The starting design is an antibody Fv modelled against a bacterial glutaredoxin.

Target sequence: MGRDEAIALLKGMKEMYVAKGKKVVQVNLKKDRPGDDELVKLMLGPTGNLRAPTLRKGKTLVVGFNDDLYGEIFG

Starting design: VH: EVQLVQSGAEVKKPGESLKISCKGSGYNFNEHIMSWVRQMPGKGLEWMGFINPRFSVINYAPSFQGQVTISADKSISTAYLQWSSLKASDTAMYYCARVRLLQGGFTIDSWGQGTLVTVSS VL: DIQMTQSPSSLSASVGDRVTITCRASQSIGTNLAWYQQKPGKAPKLLIYAASSLQSGVPSRFSGSGSGTDFTLTISSLQPEDFATYYCQQRRRRRRTFGQGTKVEIK

Co-folded model of the target and the binder:
Amino acid sequence: MGRDEAIALLKGMKEMYVAKGKKVVQVNLKKDRPGDDELVKLMLGPTGNLRAPTLRKGKTLVVGFNDDLYGEIFG
Amino acid sequence: EVQLVQSGAEVKKPGESLKISCKGSGYNFNEHIMSWVRQMPGKGLEWMGFINPRFSVINYAPSFQGQVTISADKSISTAYLQWSSLKASDTAMYYCARVRLLQGGFTIDSWGQGTLVTVSS
Amino acid sequence: DIQMTQSPSSLSASVGDRVTITCRASQSIGTNLAWYQQKPGKAPKLLIYAASSLQSGVPSRFSGSGSGTDFTLTISSLQPEDFATYYCQQRRRRRRTFGQGTKVEIK
Repeated sequence: MGRDEAIALLKGMKEMYVAKGKKVVQVNLKKDRPGDDELVKLMLGPTGNLRAPTLRKGKTLVVGFNDDLYGEIFG
Repeated sequence: EVQLVQSGAEVKKPGESLKISCKGSGYNFNEHIMSWVRQMPGKGLEWMGFINPRFSVINYAPSFQGQVTISADKSISTAYLQWSSLKASDTAMYYCARVRLLQGGFTIDSWGQGTLVTVSS
Repeated sequence: DIQMTQSPSSLSASVGDRVTITCRASQSIGTNLAWYQQKPGKAPKLLIYAASSLQSGVPSRFSGSGSGTDFTLTISSLQPEDFATYYCQQRRRRRRTFGQGTKVEIK
């Protein structure tokens, strides 16, 4: 799942959390939205594929796994 | 300016119920996690659990699971901590504390003034 | 669960002294550690987040270091207003665990 598929996942989303190991990045998609190149750089892993897993909750996209982040959003 | 204003001190008897409140202002209440922290007289800080109002997620520390209820009313930007039957051992200061994502980690960055709960026969 | 152990539990120091407080996690927490100051009768206040980042408005005499399991809070030159109890807190594995606290008193 590459660049075009990753950008398509953002359609209708308010925000995105990206898990990078023990750290979490939050991106606002409605206000001061970053450009597509920056978004893709966050969403795709080193192999150029969408970080796994990727989940939705409402209008929030969660890209990659971080146990602390999952606890805050999913329980 | 972020403010967390807690309800006033309470003096209660064992077996009574109690619900204390924490009103957040100066930020979007629904976008931030609220933790509760207990401090027994002369003792350290104990994390009790949190509520994430945005995602309707509530988590408790194991020793507090089933002992208290954490809740929120998003329409009035208020979090609650509730006991159905107080014990003398519940005598403590109770703080609410806002959690924010700072430099990749979830961190308590603001505290309420505390609510002193005294439970005595 | 991850236990946090602070050392020492209390210390006495003079104004101008360099003070070092340590915090040890039972498992690696990366840099997911914060330091809090609590003065008697007051709510805690954030000093350091992400192990070493100074919170806005906190004097530069406070610094934090460490990663993994061993962390240090340093006060380079103790001031009269620094007499307080200091707590570390970790946030990993869906828990927020405080250390037991370190009370700093004037000698």

All structures and binding effects described here are computed, not measured. Binder residues carry H: or L: for the heavy or light chain, target residues have no prefix, and numbering is sequential along each chain.

The Fv sits over the target helix spanning D67 to F74 and the neighbouring strands. H:I33, H:F50 and H:F106 surround E72, which forms salt bridges with L:R91 and L:R96 of the arginine-rich CDR-L3, while L:R94 pairs with D67. In CDR-H2, H:R54 reaches E15, and H:F55 and H:V57 cover the area around I73. CDR-H3 meets the strand at V24 through H:L101 and the backbone of H:G104. Each variant is built on the best design so far, the incumbent, and compared with it.

## Variant 1

H:R54→K/L:S28→D changes an arginine that bonds to E15 and T60 but lies near the like-charged K14, and a CDR-L1 serine with no stable contact. With these mutations, the binder is predicted to grip the target better, and it becomes the incumbent.

H:K54 keeps the E15 salt bridge, hydrogen-bonds to Y17 and avoids K14, while L:D28 pairs with K22. Better charge matching at either site could account for the gain.

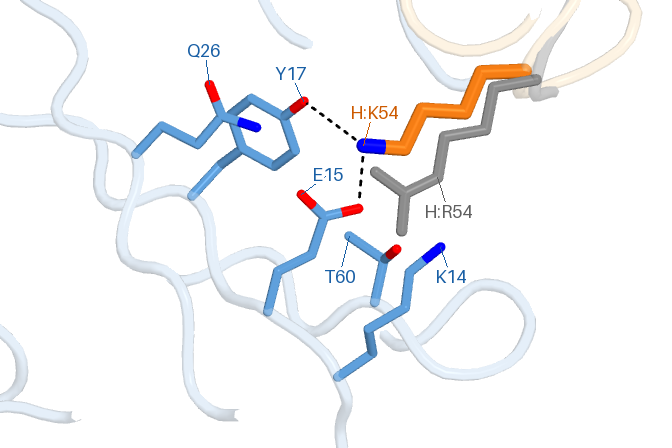
H:R54→K beside K14, E15, Y17, Q26 and T60, with the old side chain gray, the new one orange and target residues blue. Each close-up shows one of several predicted models, with close polar atoms joined by dashes; the description keeps to bonds found in a majority of the models.

## Variant 2

H:K54→E/H:L101→S replaces the lysine bonded to E15 and Y17 and the leucine resting on V24 and Q26. Following these mutations, the modelled complex shows severely impaired binding, and both are dropped.

No reliable pose emerges, so the new contacts are unknown. Repulsion from E15 and loss of nonpolar cover over V24 are both plausible causes.

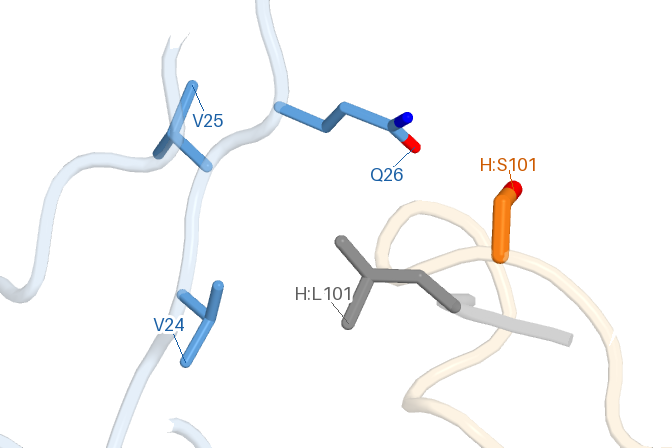
H:L101→S near V24, V25 and Q26, with the variant superimposed on the incumbent's pose.

## Variant 3

H:F106→R/L:R91→Q alters the CDR-H3 ring lying against L69 and E72, and an arginine that now pairs with D68. Applied to the incumbent, the pair is predicted to disfavor binding and is not kept.

H:R106 forms a salt bridge with E72 but leaves L69, and L:Q91 has no steady partner. Several hydrogen bonds also disappear, including the backbone link from H:G104 to V24. The new charge pairing apparently cannot repay these losses.

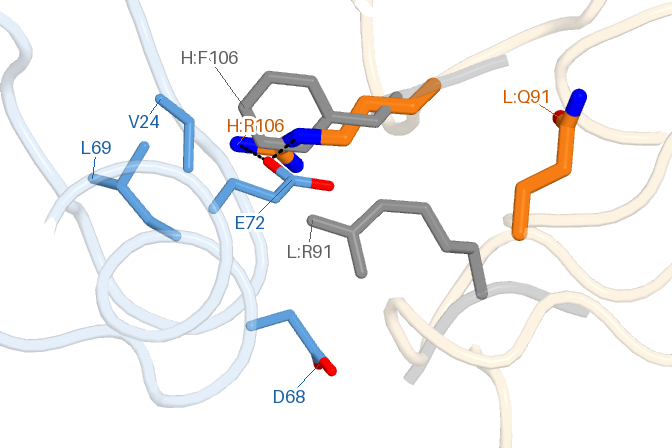
H:F106→R/L:R91→Q among V24, D68, L69 and E72.

## Variant 4

H:V57→S changes a CDR-H2 valine that lies across the end of the helix, from E72 to G75. In this model, the mutation appears to leave the binder worse at binding the target, so valine stays.

Serine hydrogen-bonds to the E72 backbone and still meets F74, but loses I73 and G75. Nonpolar coverage seems more valuable here than an added polar bond.

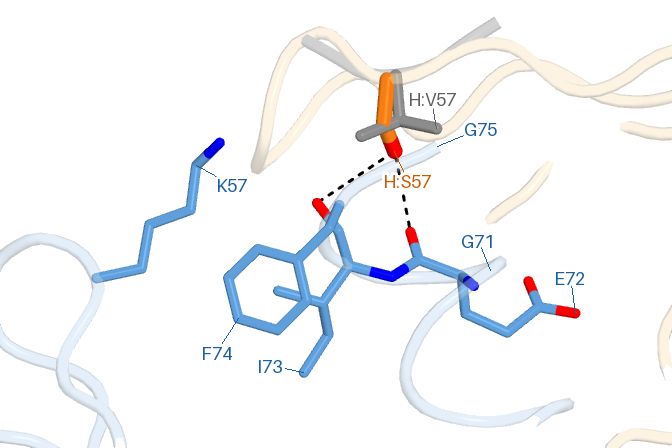
H:V57→S beside K57 and the stretch from G71 to G75.

## Variant 5

H:E31→D/H:K54→R shortens a CDR-H1 acid lying near E15 and restores arginine where lysine bonds to E15 and Y17. With these mutations, the modelled binder appears to bind less tightly, and the incumbent stands.

H:D31 only grazes K14. H:R54 keeps the E15 bridge but gives up Y17 and again approaches K14, while H:F55 and H:V57 lose contacts. This suggests that lysine fits the site better, although the accompanying mutation may contribute.

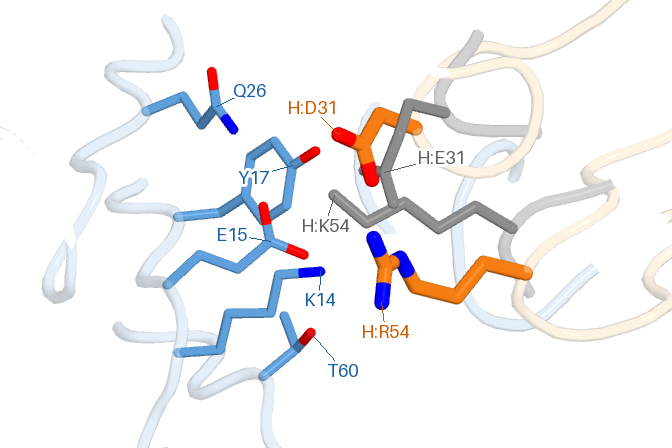
H:E31→D/H:K54→R with K14, E15, Y17, Q26 and T60.

## Variant 6

L:R92→A truncates a CDR-L3 arginine that pairs with D68 and presses against the positively charged K22. With this mutation, the binder is predicted to grip the target better, and the alanine is carried forward.

L:A92 makes only marginal contact with D68, and the salt bridge between L:D28 and K22 is also lost. Relief of repulsion from K22 probably outweighs the missing bridges.

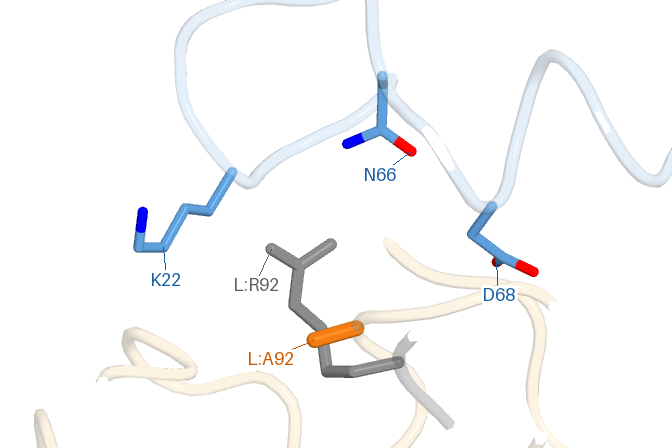
L:R92→A near K22, N66 and D68.

## Variant 7

L:A92→K/L:R96→L puts a charge in place of the alanine beside D68 and replaces an arginine bridging D68 and E72. Following these mutations, the computed complex shows greatly impaired binding, and neither is retained.

L:K92 brushes K22 and D68, while L:L96 makes no lasting contact. Returning positive charge to the vicinity of K22 may be costly, as may leucine's poor fit beside the helix, but the effects cannot be separated.

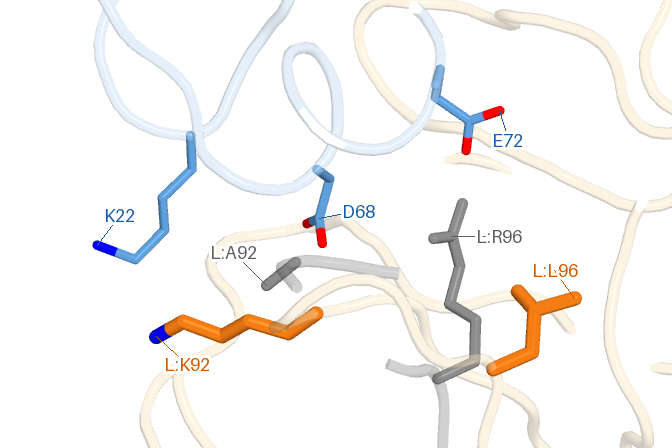
L:A92→K/L:R96→L with K22, D68 and E72.

## Variant 8

L:D28→S/L:R96→Y reverts the aspartate resting against K22 and substitutes tyrosine for the arginine paired with D68 and E72. Applied to the incumbent, the combination is predicted to be roughly binding-neutral and is not adopted.

L:S28 scarcely reaches K22. L:Y96 hydrogen-bonds to E72, L:R91 engages D68 more closely, and H:E31 pairs with K14. A positive charge at L:96 thus seems dispensable when other contacts compensate.

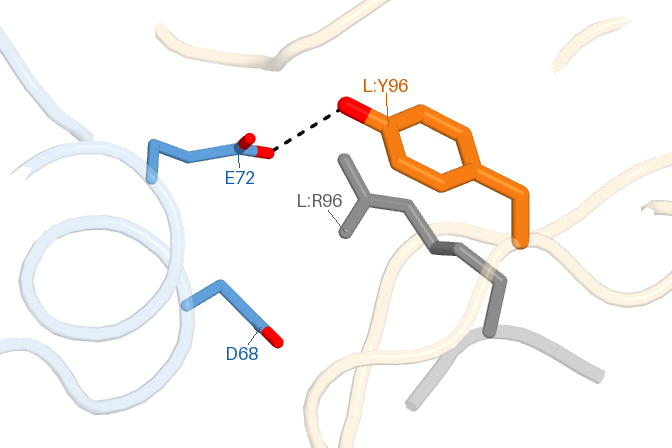
L:R96→Y beside D68 and E72.

## Variant 9

H:I33→K/H:G104→M changes a CDR-H1 isoleucine touching E72 and the glycine whose backbone bonds to that of V24. In this model, the pair appears to leave the binder no better or worse at binding, so the incumbent remains.

H:M104 preserves the backbone bond and adds packing along K23, V24 and V25. H:K33 gains a salt bridge to E72 as L:R96 loses its own, and H:F50 and H:F55 shed some packing. The gains and losses may simply cancel.

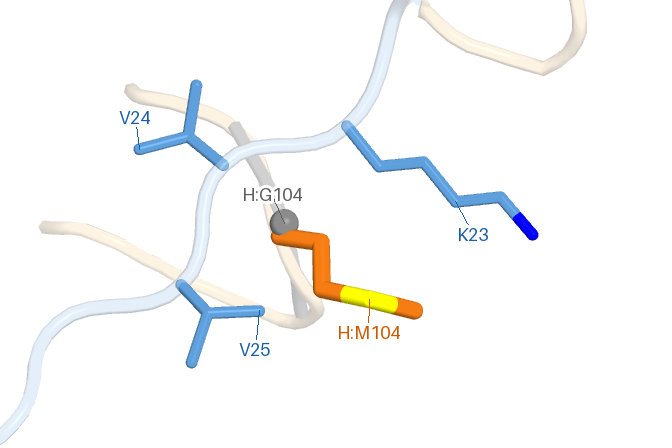
H:G104→M alongside K23, V24 and V25.

## Variant 10

H:F106→G/L:R91→I removes the ring covering L69 and E72 and replaces an arginine that now only skims D68. With these mutations, the binder is predicted to bind far less tightly, and both are discarded.

Neither new residue holds a contact. H:L101 also loses V24 and Q26, and H:G104 loses its backbone bond. The phenylalanine may help brace CDR-H3 against the strand, a role that flexible glycine would fill poorly, though the light-chain mutation could share responsibility.

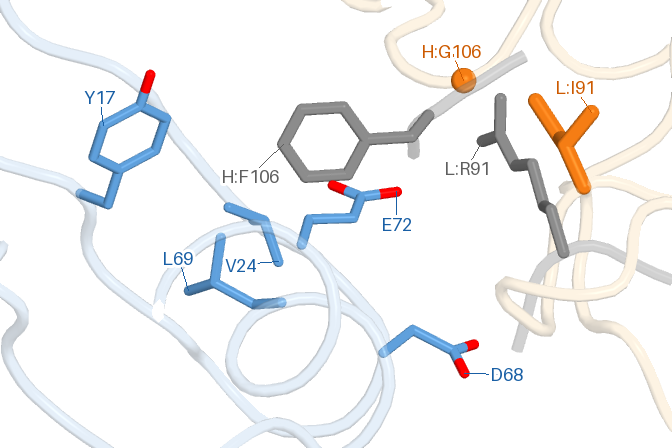
H:F106→G/L:R91→I among Y17, V24, D68, L69 and E72.

## Variant 11

L:T31→G removes a CDR-L1 side chain in glancing contact with K23. With this mutation, the binder is expected to grip the target about the same, and threonine is retained.

Glycine has no steady contact with the target. The threonine probably contributes too little in this incumbent for its removal to matter.

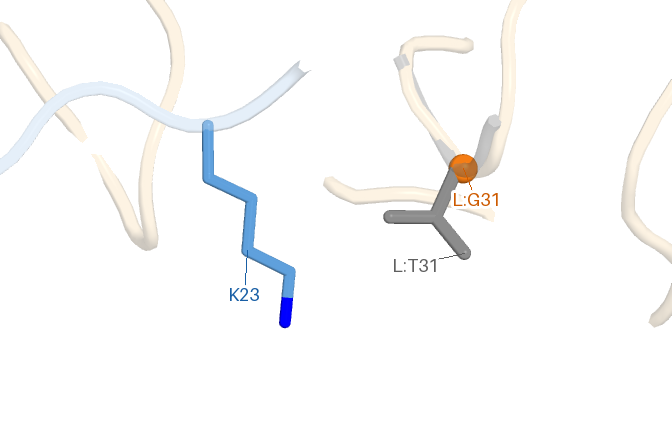
L:T31→G next to K23.

## Variant 12

H:I33→V/L:R96→Y trims the isoleucine against E72 and again replaces the arginine bridging D68 and E72. Following these mutations, the modelled complex shows improved binding, and this variant becomes the incumbent.

Both new residues touch E72 only lightly. Elsewhere, H:F106 extends its packing to V24 and D68, and the H:Q103 backbone bonds to K23, so the benefit may come from better seating of CDR-H3. The same tyrosine is part of a neutral pair in variant 8, but neither mutation is tested alone.

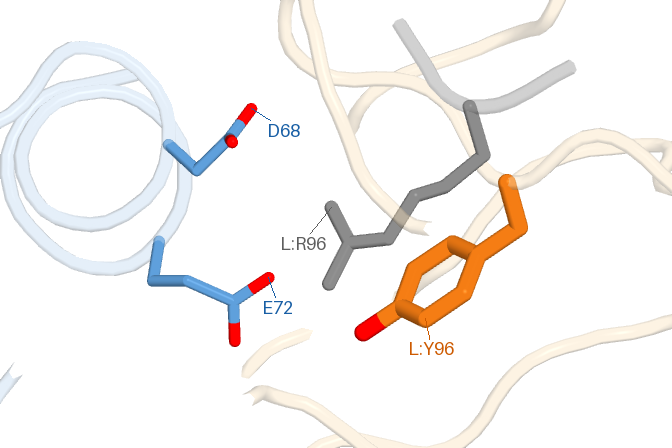
L:R96→Y with D68 and E72.

## Variant 13

H:F106→L/L:R94→K makes two conservative substitutions. The phenylalanine contacts V24, D68, L69 and E72, while the arginine pairs with D67, lies along Y70 and G71, and bonds to the backbones of D67 and G75. Applied to the incumbent, the mutations are predicted to disfavor binding strongly and are rejected.

H:L106 loses V24 and L69. L:K94 retains only G71 packing and the bond from its own backbone to D68. Preserving hydrophobicity and charge appears insufficient, perhaps because leucine lacks the ring's breadth and lysine lacks arginine's branched hydrogen-bonding group.

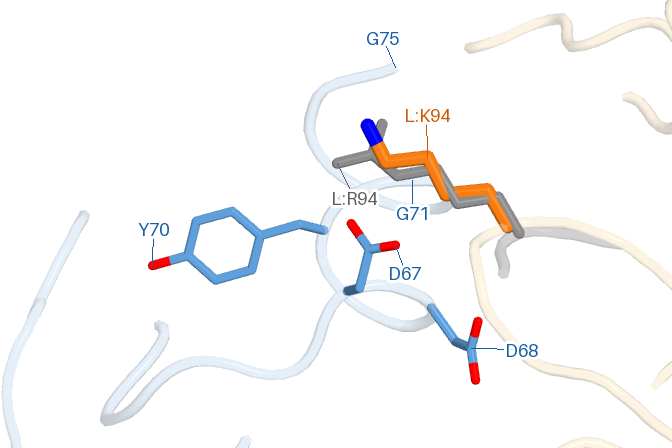
L:R94→K beside D67, D68, Y70, G71 and G75.

## Variant 14

H:V57→S recurs, now in an incumbent whose valine covers I73, F74 and G75. In this model, the mutation appears to leave the binder worse at binding, and it is set aside.

Serine again bonds to the E72 backbone but keeps none of the valine's packing, and the H:F55 backbone loses its bond to K57. The same result in two backgrounds supports a preference for a nonpolar side chain here.

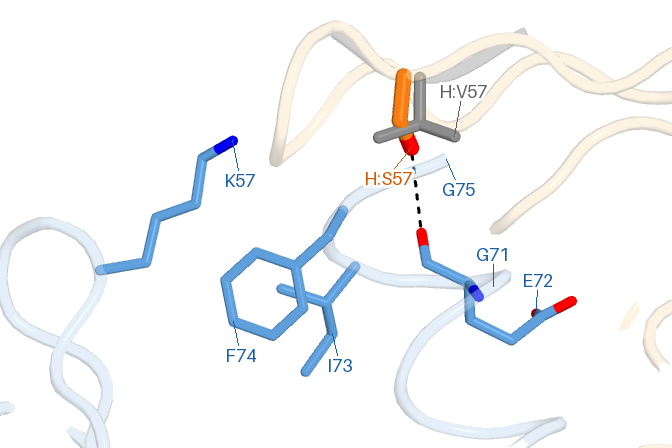
H:V57→S with K57, G71, E72, I73, F74 and G75.

## Variant 15

H:F50→L/L:Y96→F changes a CDR-H2 ring resting on E72 and takes the hydroxyl from a tyrosine that just reaches the same residue. With these mutations, the modelled binder appears to bind about as tightly, leaving the incumbent in place.

Neither replacement keeps a steady contact, while H:V33 closes against E72. The lost contacts seem either minor or readily replaced by that neighbour.

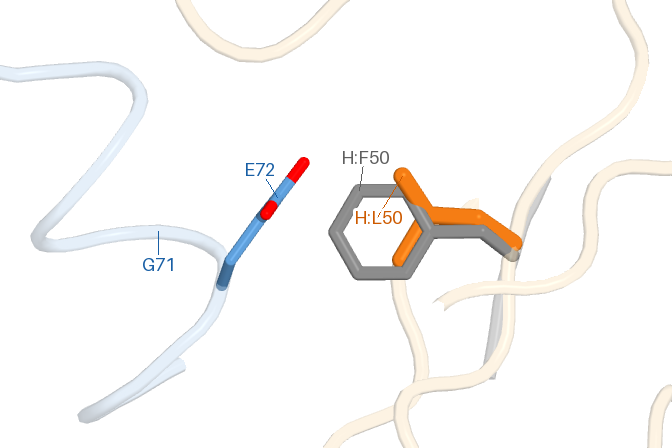
H:F50→L near G71 and E72.

## Variant 16

L:R91→E reverses the charge of an arginine that now forms salt bridges with D68 and E72 and bonds to the D68 backbone. With this mutation, the binder is predicted to grip the target worse, so arginine stays.

L:E91 loses those interactions and places a negative charge near E72. Exchanging attraction for repulsion at this acidic face of the helix is the likely cause.

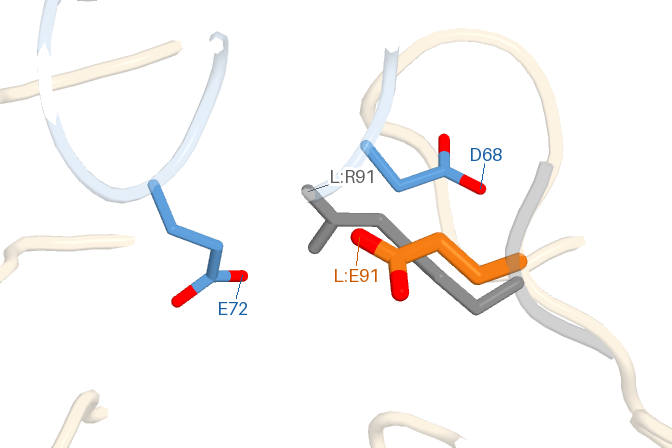
L:R91→E facing D68 and E72.

## Variant 17

H:K54→A/H:V57→A shortens the lysine bonded to E15 and Y17 and the valine over I73, F74 and G75. Following these mutations, the computed complex shows sharply impaired binding, and the incumbent is kept.

H:A54 has no stable partner, H:A57 retains only F74, and the H:F55 backbone bond to K57 disappears. Weakening CDR-H2 on both sides of H:F55 plausibly explains the size of the loss.

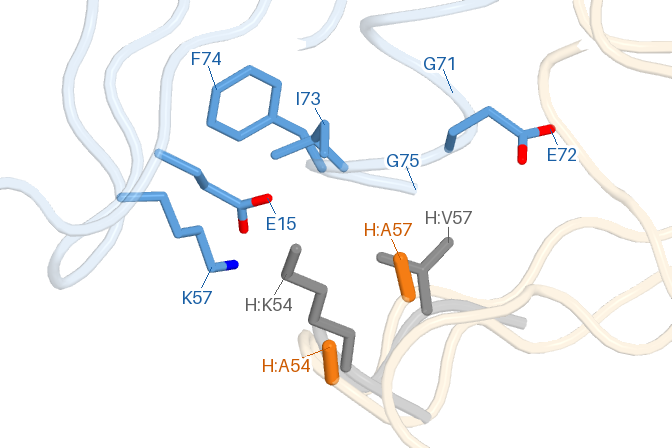
H:K54→A/H:V57→A with E15, K57 and residues G71 to G75.

## Variant 18

H:F55→W enlarges a ring lodged against K57, T60 and I73, at a position whose backbone also bonds to K57. Applied to the incumbent, the mutation is predicted to disfavor binding and is not carried forward.

Tryptophan keeps those packing partners and adds Y17, but the backbone bond is lost. H:K54 also loses Y17, and H:V57 loses I73 and G75. The bulkier ring probably gains its contact by displacing its neighbours.

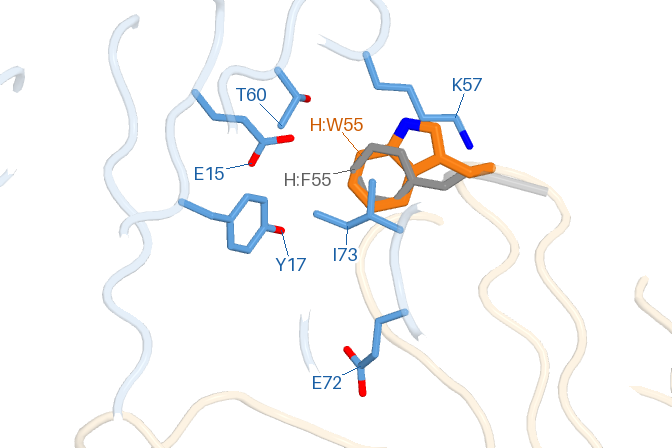
H:F55→W among E15, Y17, K57, T60, E72 and I73.

## The resulting design

The best design overall is variant 12, which carries H:I33→V/H:R54→K/L:S28→D/L:R92→A/L:R96→Y. It is predicted to bind far better than the starting Fv, and its interface is modelled with confidence.

Final design: VH: EVQLVQSGAEVKKPGESLKISCKGSGYNFNEHVMSWVRQMPGKGLEWMGFINPKFSVINYAPSFQGQVTISADKSISTAYLQWSSLKASDTAMYYCARVRLLQGGFTIDSWGQGTLVTVSS VL: DIQMTQSPSSLSASVGDRVTITCRASQDIGTNLAWYQQKPGKAPKLLIYAASSLQSGVPSRFSGSGSGTDFTLTISSLQPEDFATYYCQQRARRRYTFGQGTKVEIK

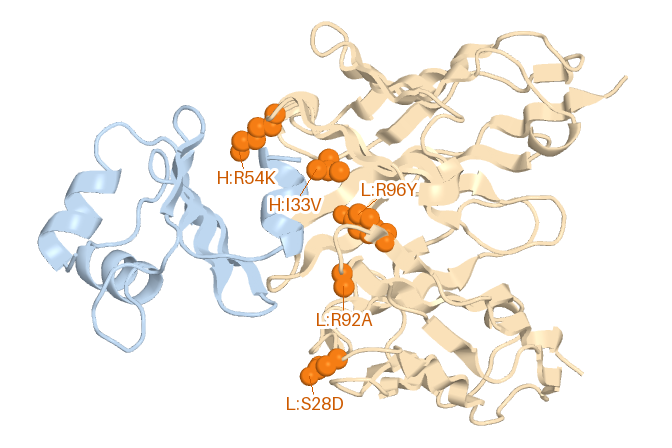
The whole final complex, with the target pale blue, the binder pale orange and side chains that differ from the start as orange spheres.

The predictions favor positive charge aimed at the acidic face of the helix, with L:R91 against D68 and E72 and L:R94 against D67. Not every CDR-L3 arginine is needed: alanine does better at L:92, beside K22, and L:96 accepts an uncharged aromatic ring.

On the heavy chain, they favor lysine at H:54 for E15 and Y17, phenylalanine at H:55 against K57, T60 and I73, and valine at H:57 over the helix end. Phenylalanine at H:106 spans helix and strand, with H:L101 and the H:104 backbone holding V24. Support for H:54, H:101, H:106 and L:94 comes only from paired mutations and is less certain. L:31 appears tolerant, as do H:33, H:50 and H:104 in the pairs tested.

The predictions argue against an acid at L:91, positive charge at L:92, serine at H:57 and tryptophan at H:55. More tentatively, they also disfavor removing or reversing the charge at H:54, leucine at L:96, lysine at L:94, and giving up the nonpolar bulk of H:L101 or the ring of H:F106.